Side-chain replacements in a minibinder against hydroxyacylglutathione hydrolase

The target is hydroxyacylglutathione hydrolase, also known as glyoxalase II. Its site for this binder consists of a short stretch of helix and neighbouring loops, where hydrophobic side chains lie among charged, mostly acidic ones.

Target sequence: MRVERLVINEMGTNCYIVSGEDGGAVVIDPGGPLEPIEDYLQKQGLVVRAILLTHGHADHLAGLEALRERTGAPVYVHEADAEMLTDPARNLSAFMGRPVICRPADHRLKDGDVLEVGGLMVKVLHTPGHTPGGVCLDIAPQGAFIHPRVVFTGDTLFAGSIGRTDFPGGSYETLLASIRRALLPYEDDTVIYPGHEEDSTIGDERRFNPFLQDEEGLR

Starting sequence of the 93-residue minibinder: GPSFASLSGYGQRVTLRQFDAYKKLVKEAARLEAASGEGTSDEDKAELEELKKFTRRNLIKLMKKINPEGVPADVADLTLPELVDVVQAMIDQ

The predicted pose of the binder on its target:
């Protein structure tokens, strides 16, 4: 299994291209122009089998329609964020002077869903709090008995921080509960791939992340 | 241009909370390093190095959050206490 990170836009959004052994790939959060994504796919001989959104904010989906039209790949988003794709006020692009409007997702995810796609097994973890439909994606090679533990955390958990909770639909208490329930049970060497900035491990974030310590809220 | 004062009220509070926590990690790293010697296990040495790496990355991220152009050209050569001094100076501007 190979993970490619593209810093895909001026907001610093990470787009991930995750590929298995059979030339299939998934694209996570295509928040920017098509060209860097296509360049990587072509050089590696990859075919996009799914487009996965960690949540419905515009900086994670700004290039979605171009990628979808070019690849024909189905689009997945959690059901609680699904209306953000078609509504620039809900995805916050209306307030930034460049509305982003997409067609509806092809599939609406729920907590605990498992996708077998692109030679990969994708487990969906519903982690609301940054948005109502934020998810983390636990991805492994399909049929692997032993594999590196990796989780794509979107804007739920970052290296040294957590997602903002002051946008509409956000909740600080909900986000912390989500992280503690869905992410902190993972083993210390589990790699996290966030929606912005560098990767980290669950062990480092459990020990050192200031937002995961006992503290009064920043709400 | 970008500065600590130009952050939102939420952004300022988060930045100060992170900085306070990272300053505590710098002190803990110094304490553990002073206690280190030949009797220190490989596991404890690796944990100290992970603490220092985590702290360094996050102090530099705070600099970039406040003002990307204010990050020193020699930032890779600065010690953890020197990184703290840079962030403090950026906040005090």
């Amino acid at each position: 299994m190979r993970v490619e990170r593209l810093v895909i836009n001026e907001m610093g959004t990470n787009c991930y291209i995750v590929s298995g052994e059979d030339g299939g790939a998934v694209v996570i959060d295509p928040g920017g122009p098509l060209e860097p994504i296509e360049d990587y796919l072509q050089k590696q001989g990859l075919v996009v089998r799914a487009i996965l959104l960690t949540h419905g904010h515009a900086d994670h989906l700004a290039g979605l329609e171009a990628l979808r039209e070019r690849t024909g790949a189905p689009v997945y988003v959690h059901e609680a964020d699904a209306e953000m794709l078609t509504d620039p006020a809900r995805n916050l692009s209306a307030f930034m002077g460049r509305p982003v409007i997409c067609r509806p997702a092809d599939h609406r995810l729920k907590d605990g869903d498992v996708l077998e796609v692109g030679g990969l097994m994708v487990k969906v973890l519903h982690t609301p709090g940054h948005t109502p439909g934020g998810v983390c994606l636990d991805i492994a090679p399909q049929g692997a008995f032993i594999h590196p533990r990796v989780v794509f955390t979107g804007d739920t958990l970052f290296a040294g921080s957590i997602g903002r909770t002051d946008f509409p639909g956000g909740s600080y208490e909900t986000l912390l509960a989500s992280i503690r329930r869905a992410l902190l049970p993972y083993e210390d060497d589990t790699v996290i791939y966030p929606g912005h900035e560098e990767d980290s491990t669950i062990g480092d974030e459990r020990r050192f992340n200031p937002f995961l310590q006992d503290e009064e809220g920043l709400r | 241009g970008p500065s600590f004062a130009s952050l939102s009220g939420y952004g300022q509070r988060v930045t100060l909370r992170q900085f306070d926590a990272y300053k505590k990690l710098v002190k803990e790293a110094a304490r553990l390093e002073a206690a280190s010697g030949e009797g220190t296990s490989d596991e404890d040495k690796a944990e100290l190095e992970e603490l220092k790496k985590f702290t360094r990355r996050n102090l530099i991220k705070l600099m970039k959050k406040i003002n990307p152009e204010g990050v020193p050209a020699d930032v890779a050569d600065l010690t953890l206490p020197e990184l703290v001094d840079v962030v403090q100076a950026m906040i005090d501007q």

All structures are computed, and every statement about binding is a prediction from a modelled interface rather than a measurement.

In the starting design, the binder's first helix rests Y10 against target R164 and D166, sets V14, R17 and Q18 on target F211, and covers target P210 with A21 and Y22. Binder L25 meets target F208, as do L51 and F54 of the second helix. Throughout, residues numbered above 93 belong to the target and the rest to the binder. Each mutant is made from, and compared with, the current lead, meaning the best design so far.

In the first mutant, Y10->V with F54->W, predicted recognition of the target is far poorer. Valine removes the ring that lay against R164 and D166, while tryptophan enlarges the one against D204 and F208. The mutant cannot be placed reliably on the target, and the loss cannot be assigned to either replacement alone.

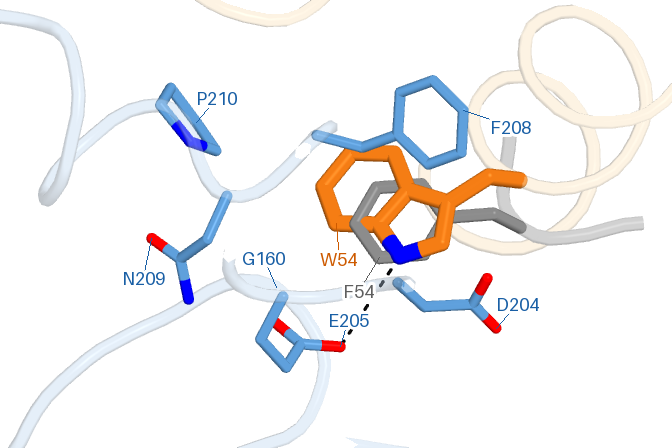
Close-up of F54->W near target D204, E205 and F208, with the old side chain gray, the new one orange and the target's residues blue. Here and below, any dashes link polar atoms that lie close in one sampled model; the description keeps to bonds found in a majority of the models.

Versus the current lead, the mutant combining Y10->I with F54->W is probably a much weaker binder. Isoleucine is larger than valine but likewise lacks tyrosine's reach, and again no dependable binding geometry emerges. Since both mutants lose Y10 and gain W54, either change could be responsible.

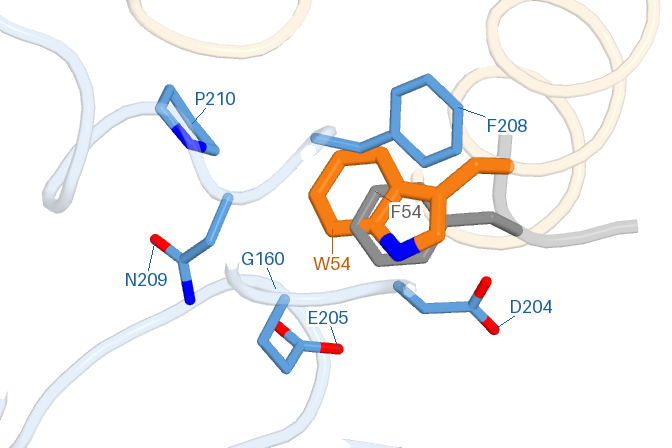
Close-up of F54->W with target G160, D204, E205 and F208.

According to the model, Q18->L in the first helix likely has little effect on binding. Leucine keeps the contact with F211 but cannot form glutamine's hydrogen bond to the G160 backbone, and L25 loses touch with F208. That hydrogen bond appears dispensable, but with no gain the replacement is not kept.

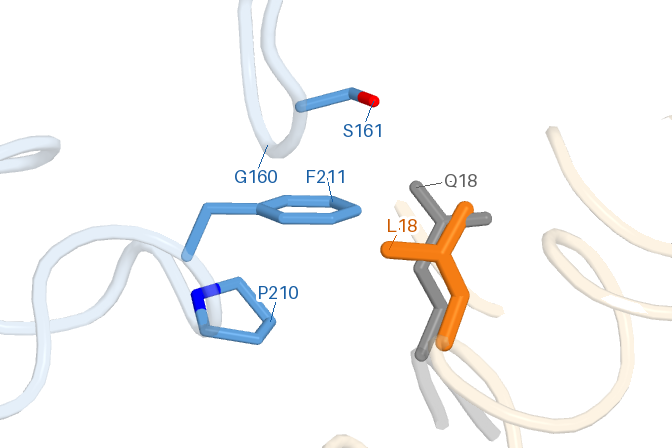
Close-up of Q18->L with target G160, P210 and F211.

Set against the current lead, the R57->Y mutant is predicted to bind more weakly. R57, in the second helix, only grazes E198 and D199, and the mutant has no trustworthy placement. The sparse contacts explain little, although a positive charge may be useful near these acidic residues.

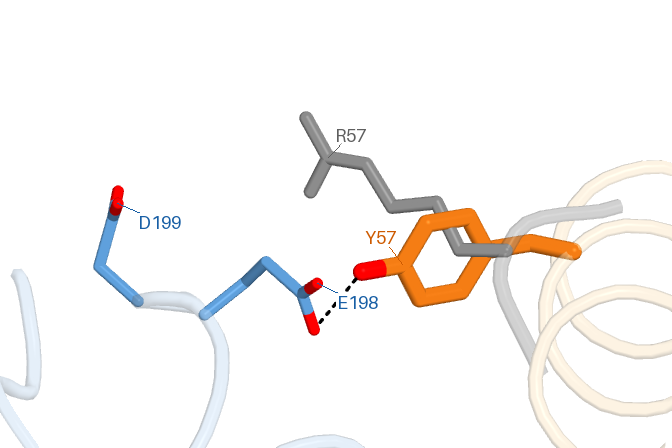
Close-up of R57->Y with target E198 and D199.

With K61->H, one turn further along, predicted affinity is retained. Lysine forms salt bridges with E197 and E198 and a hydrogen bond to the A159 backbone, whereas histidine lies against E197 and hydrogen-bonds to it. A polar partner for E197 may therefore suffice. The current lead keeps K61.

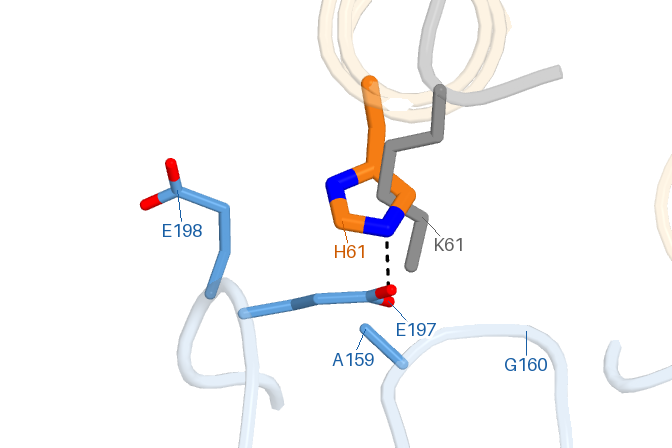
Close-up of K61->H with target A159, E197 and E198.

In the Y22->T mutant, modelled recognition of the target is intact. The short threonine gives up the hydrogen bond to the G160 backbone and scarcely reaches P210. Elsewhere on the first helix, Y10 gains hydrogen bonds to T165 and a contact with L218, which may compensate. Y22 stays in the current lead.

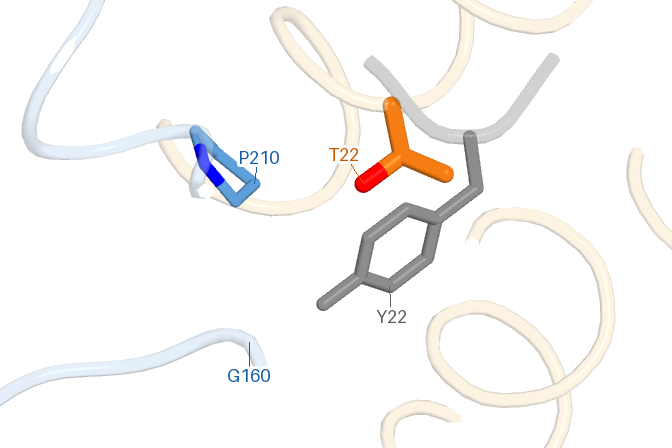
Close-up of Y22->T with target G160 and P210.

Compared with the current lead, the Q18->M mutant is probably an equally good binder. Like leucine, methionine rests on F211 without bonding to G160, and the contact between L25 and F208 again lapses. A nonpolar side chain seems acceptable here without being an advantage, and it is not adopted.

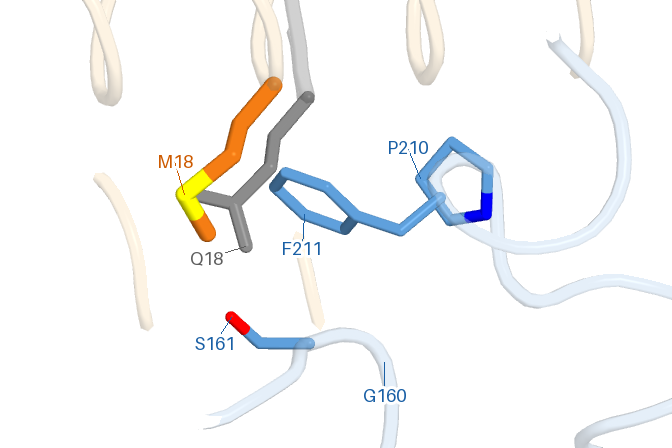
Close-up of Q18->M with target G160, P210 and F211.

The model suggests that R17->M leaves binding about the same. Arginine's hydrogen bond to Y172 disappears, while methionine preserves the contacts with F211 and L218 and adds G217. This suggests that the position does not need a positive charge. The starting design remains the current lead.

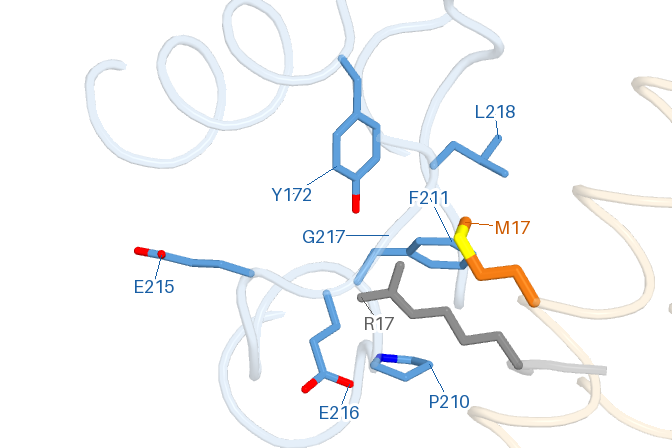
Close-up of R17->M with target Y172, F211, G217 and L218.

Next to the current lead, the mutant carrying R17->N and L51->W is expected to bind far more weakly. No reliable complex is obtained, so its contacts are unknown. Asparagine offers less nonpolar surface to F211 and L218, and tryptophan may be too bulky beside F208, but the two effects cannot be separated.

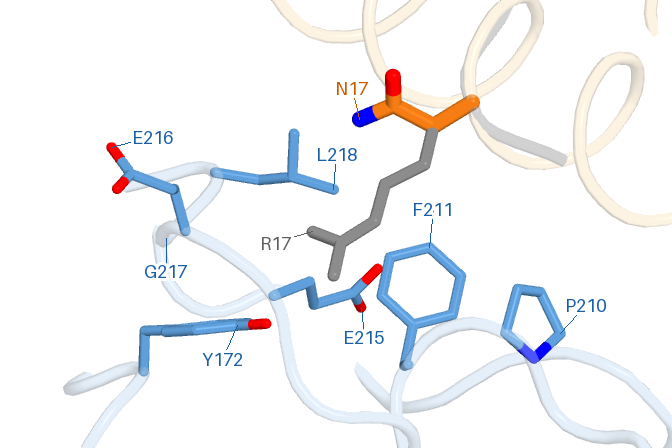
Close-up of R17->N, with the mutant laid onto the earlier design's pose, near target Y172, F211 and L218.

With L51->M, predicted affinity improves greatly, and this mutant becomes the current lead. Both side chains lie against F208, so a change of partners does not explain the gain. Plausibly the unbranched, flexible methionine, with its polarizable sulfur, fits the aromatic ring better than leucine does.

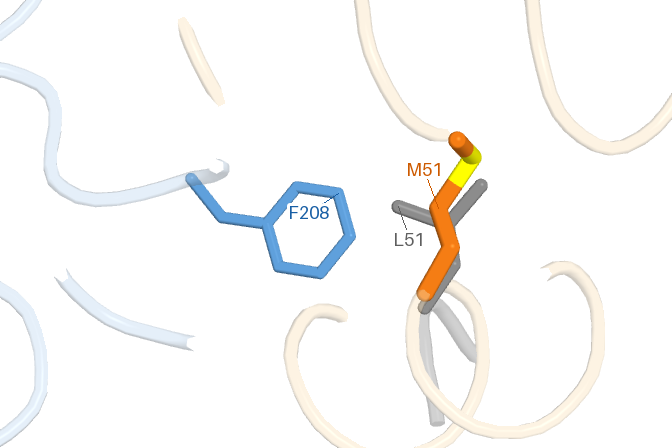
Close-up of L51->M with target F208.

In the F54->Y mutant, computed recognition of the target is far better. The ring still sits against D204 and F208, but now also contacts E205 and hydrogen-bonds to it. Tyrosine adds only a hydroxyl group, which seems well suited to this boundary between aromatic and acidic surface. Y54 joins M51 in the current lead.

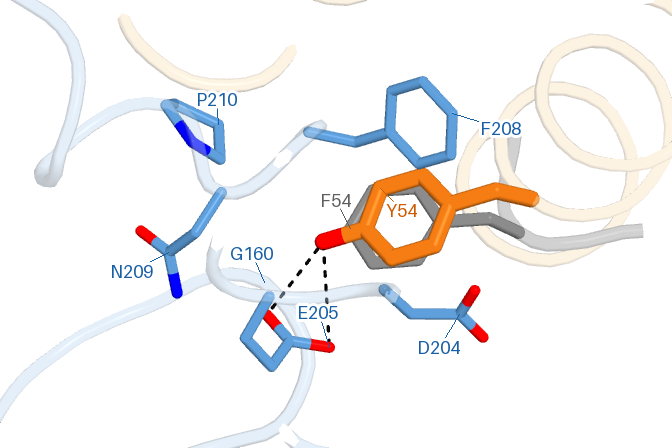
Close-up of F54->Y with target D204, E205 and F208.

Versus the current lead, the mutant pairing S8->D with R17->H is probably the stronger binder, and both replacements are carried forward. Loop residue S8 has no steady partner, whereas D8 forms a salt bridge with R164, albeit near the like-charged D166. R17, which by this stage touches F211 and bonds to the E216 backbone, gives way to a histidine that bonds to the P210 backbone and nestles against P210, F211 and G217. Binder E47 loses its salt bridge with R207. Either replacement, or both, could account for the gain.

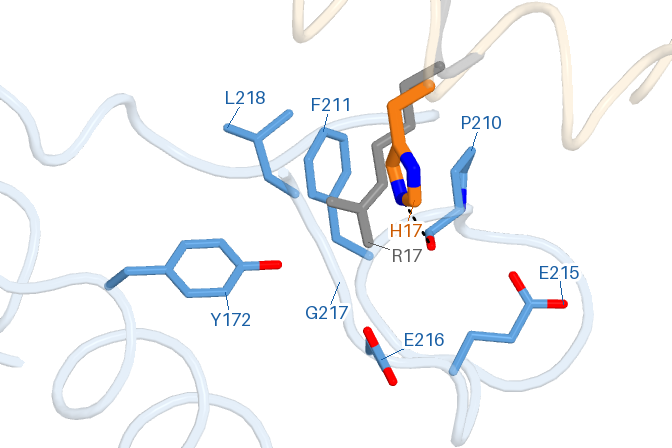
Close-up of R17->H with target P210, F211, E216 and G217.

From what the model says, M51->F likely diminishes binding severely, so M51 stays. Phenylalanine touches L218 as well as F208, and contacts shift across the interface. A21 gains F211, L25 gains P210 and E28 gains L218, but D8 loses its salt bridge, Y10 leaves L218 and V14 leaves F211. The rigid ring may force the binder into a less favorable seating.

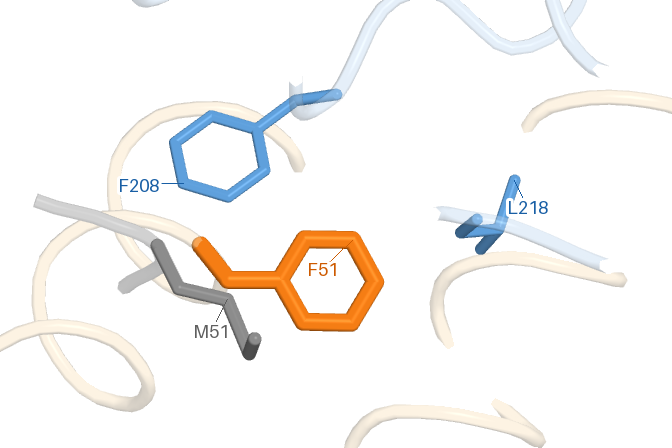
Close-up of M51->F with target F208 and L218.

The D8->E mutant and the current lead are predicted to bind about equally. The longer glutamate keeps the salt bridge with R164 and avoids the close approach to D166. E47 regains R207, while K61 no longer packs against E197. Either acid appears to serve in this loop, and D8 is retained.

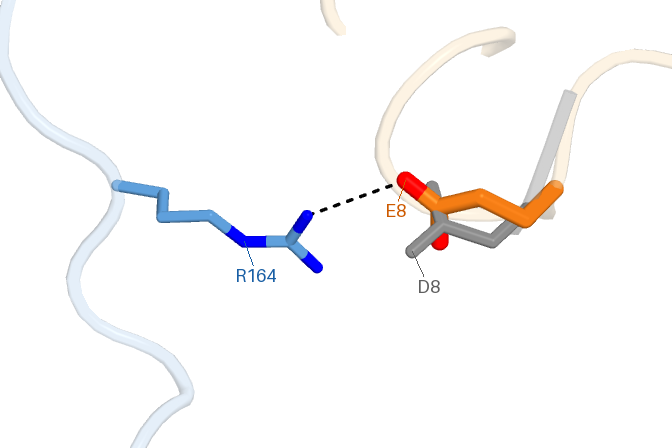
Close-up of D8->E with target R164.

With Q18->V, expected affinity stays near that of the current lead. Valine forfeits the hydrogen bond to the G160 backbone, keeps the contact with P210 and adds F211. Nonpolar contact may offset the missing bond, consistent with the leucine and methionine mutants. Q18 remains.

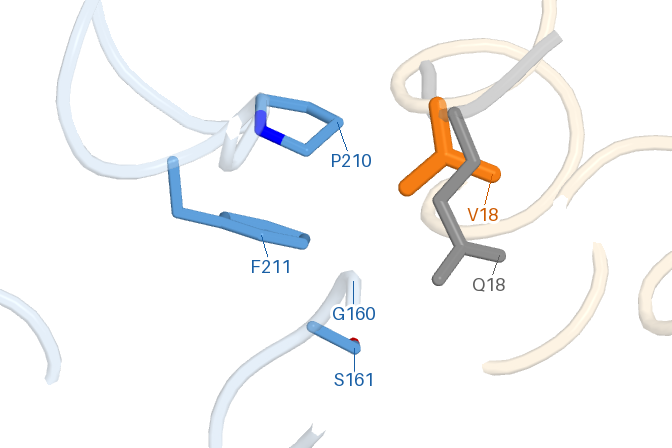
Close-up of Q18->V with target G160, P210 and F211.

The best design overall carries S8->D, R17->H, L51->M and F54->Y. It is predicted to bind far better than the starting design, and its interface is modelled with confidence.

Final sequence: GPSFASLDGYGQRVTLHQFDAYKKLVKEAARLEAASGEGTSDEDKAELEEMKKYTRRNLIKLMKKINPEGVPADVADLTLPELVDVVQAMIDQ

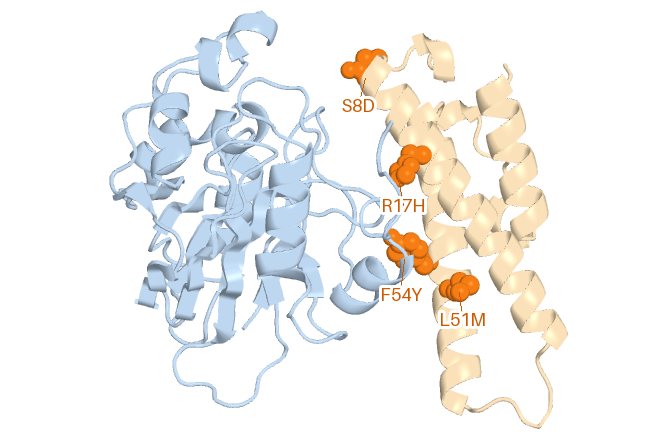
The whole final complex, with the target pale blue, the binder pale orange and the side chains that differ from the start shown as orange spheres.

The predictions most clearly favor a close fit of the second helix around target F208, with a flexible methionine at binder position 51 and a tyrosine at 54 that can also hydrogen-bond to E205. They further favor an acid at position 8, facing R164, in combination with histidine at 17, against P210 and F211. Y10 and V14 extend the first helix's contact with the target loops, while R57 and K61 face the acidic stretch around E198.

There is latitude at position 18, where glutamine, leucine, methionine and valine fare alike, and threonine at 22 and histidine at 61 are each tolerated. The predictions argue against an aromatic ring at 51 and against tyrosine in place of R57. They also disfavor a small branched residue at 10 together with tryptophan at 54, although the share of each remains unresolved.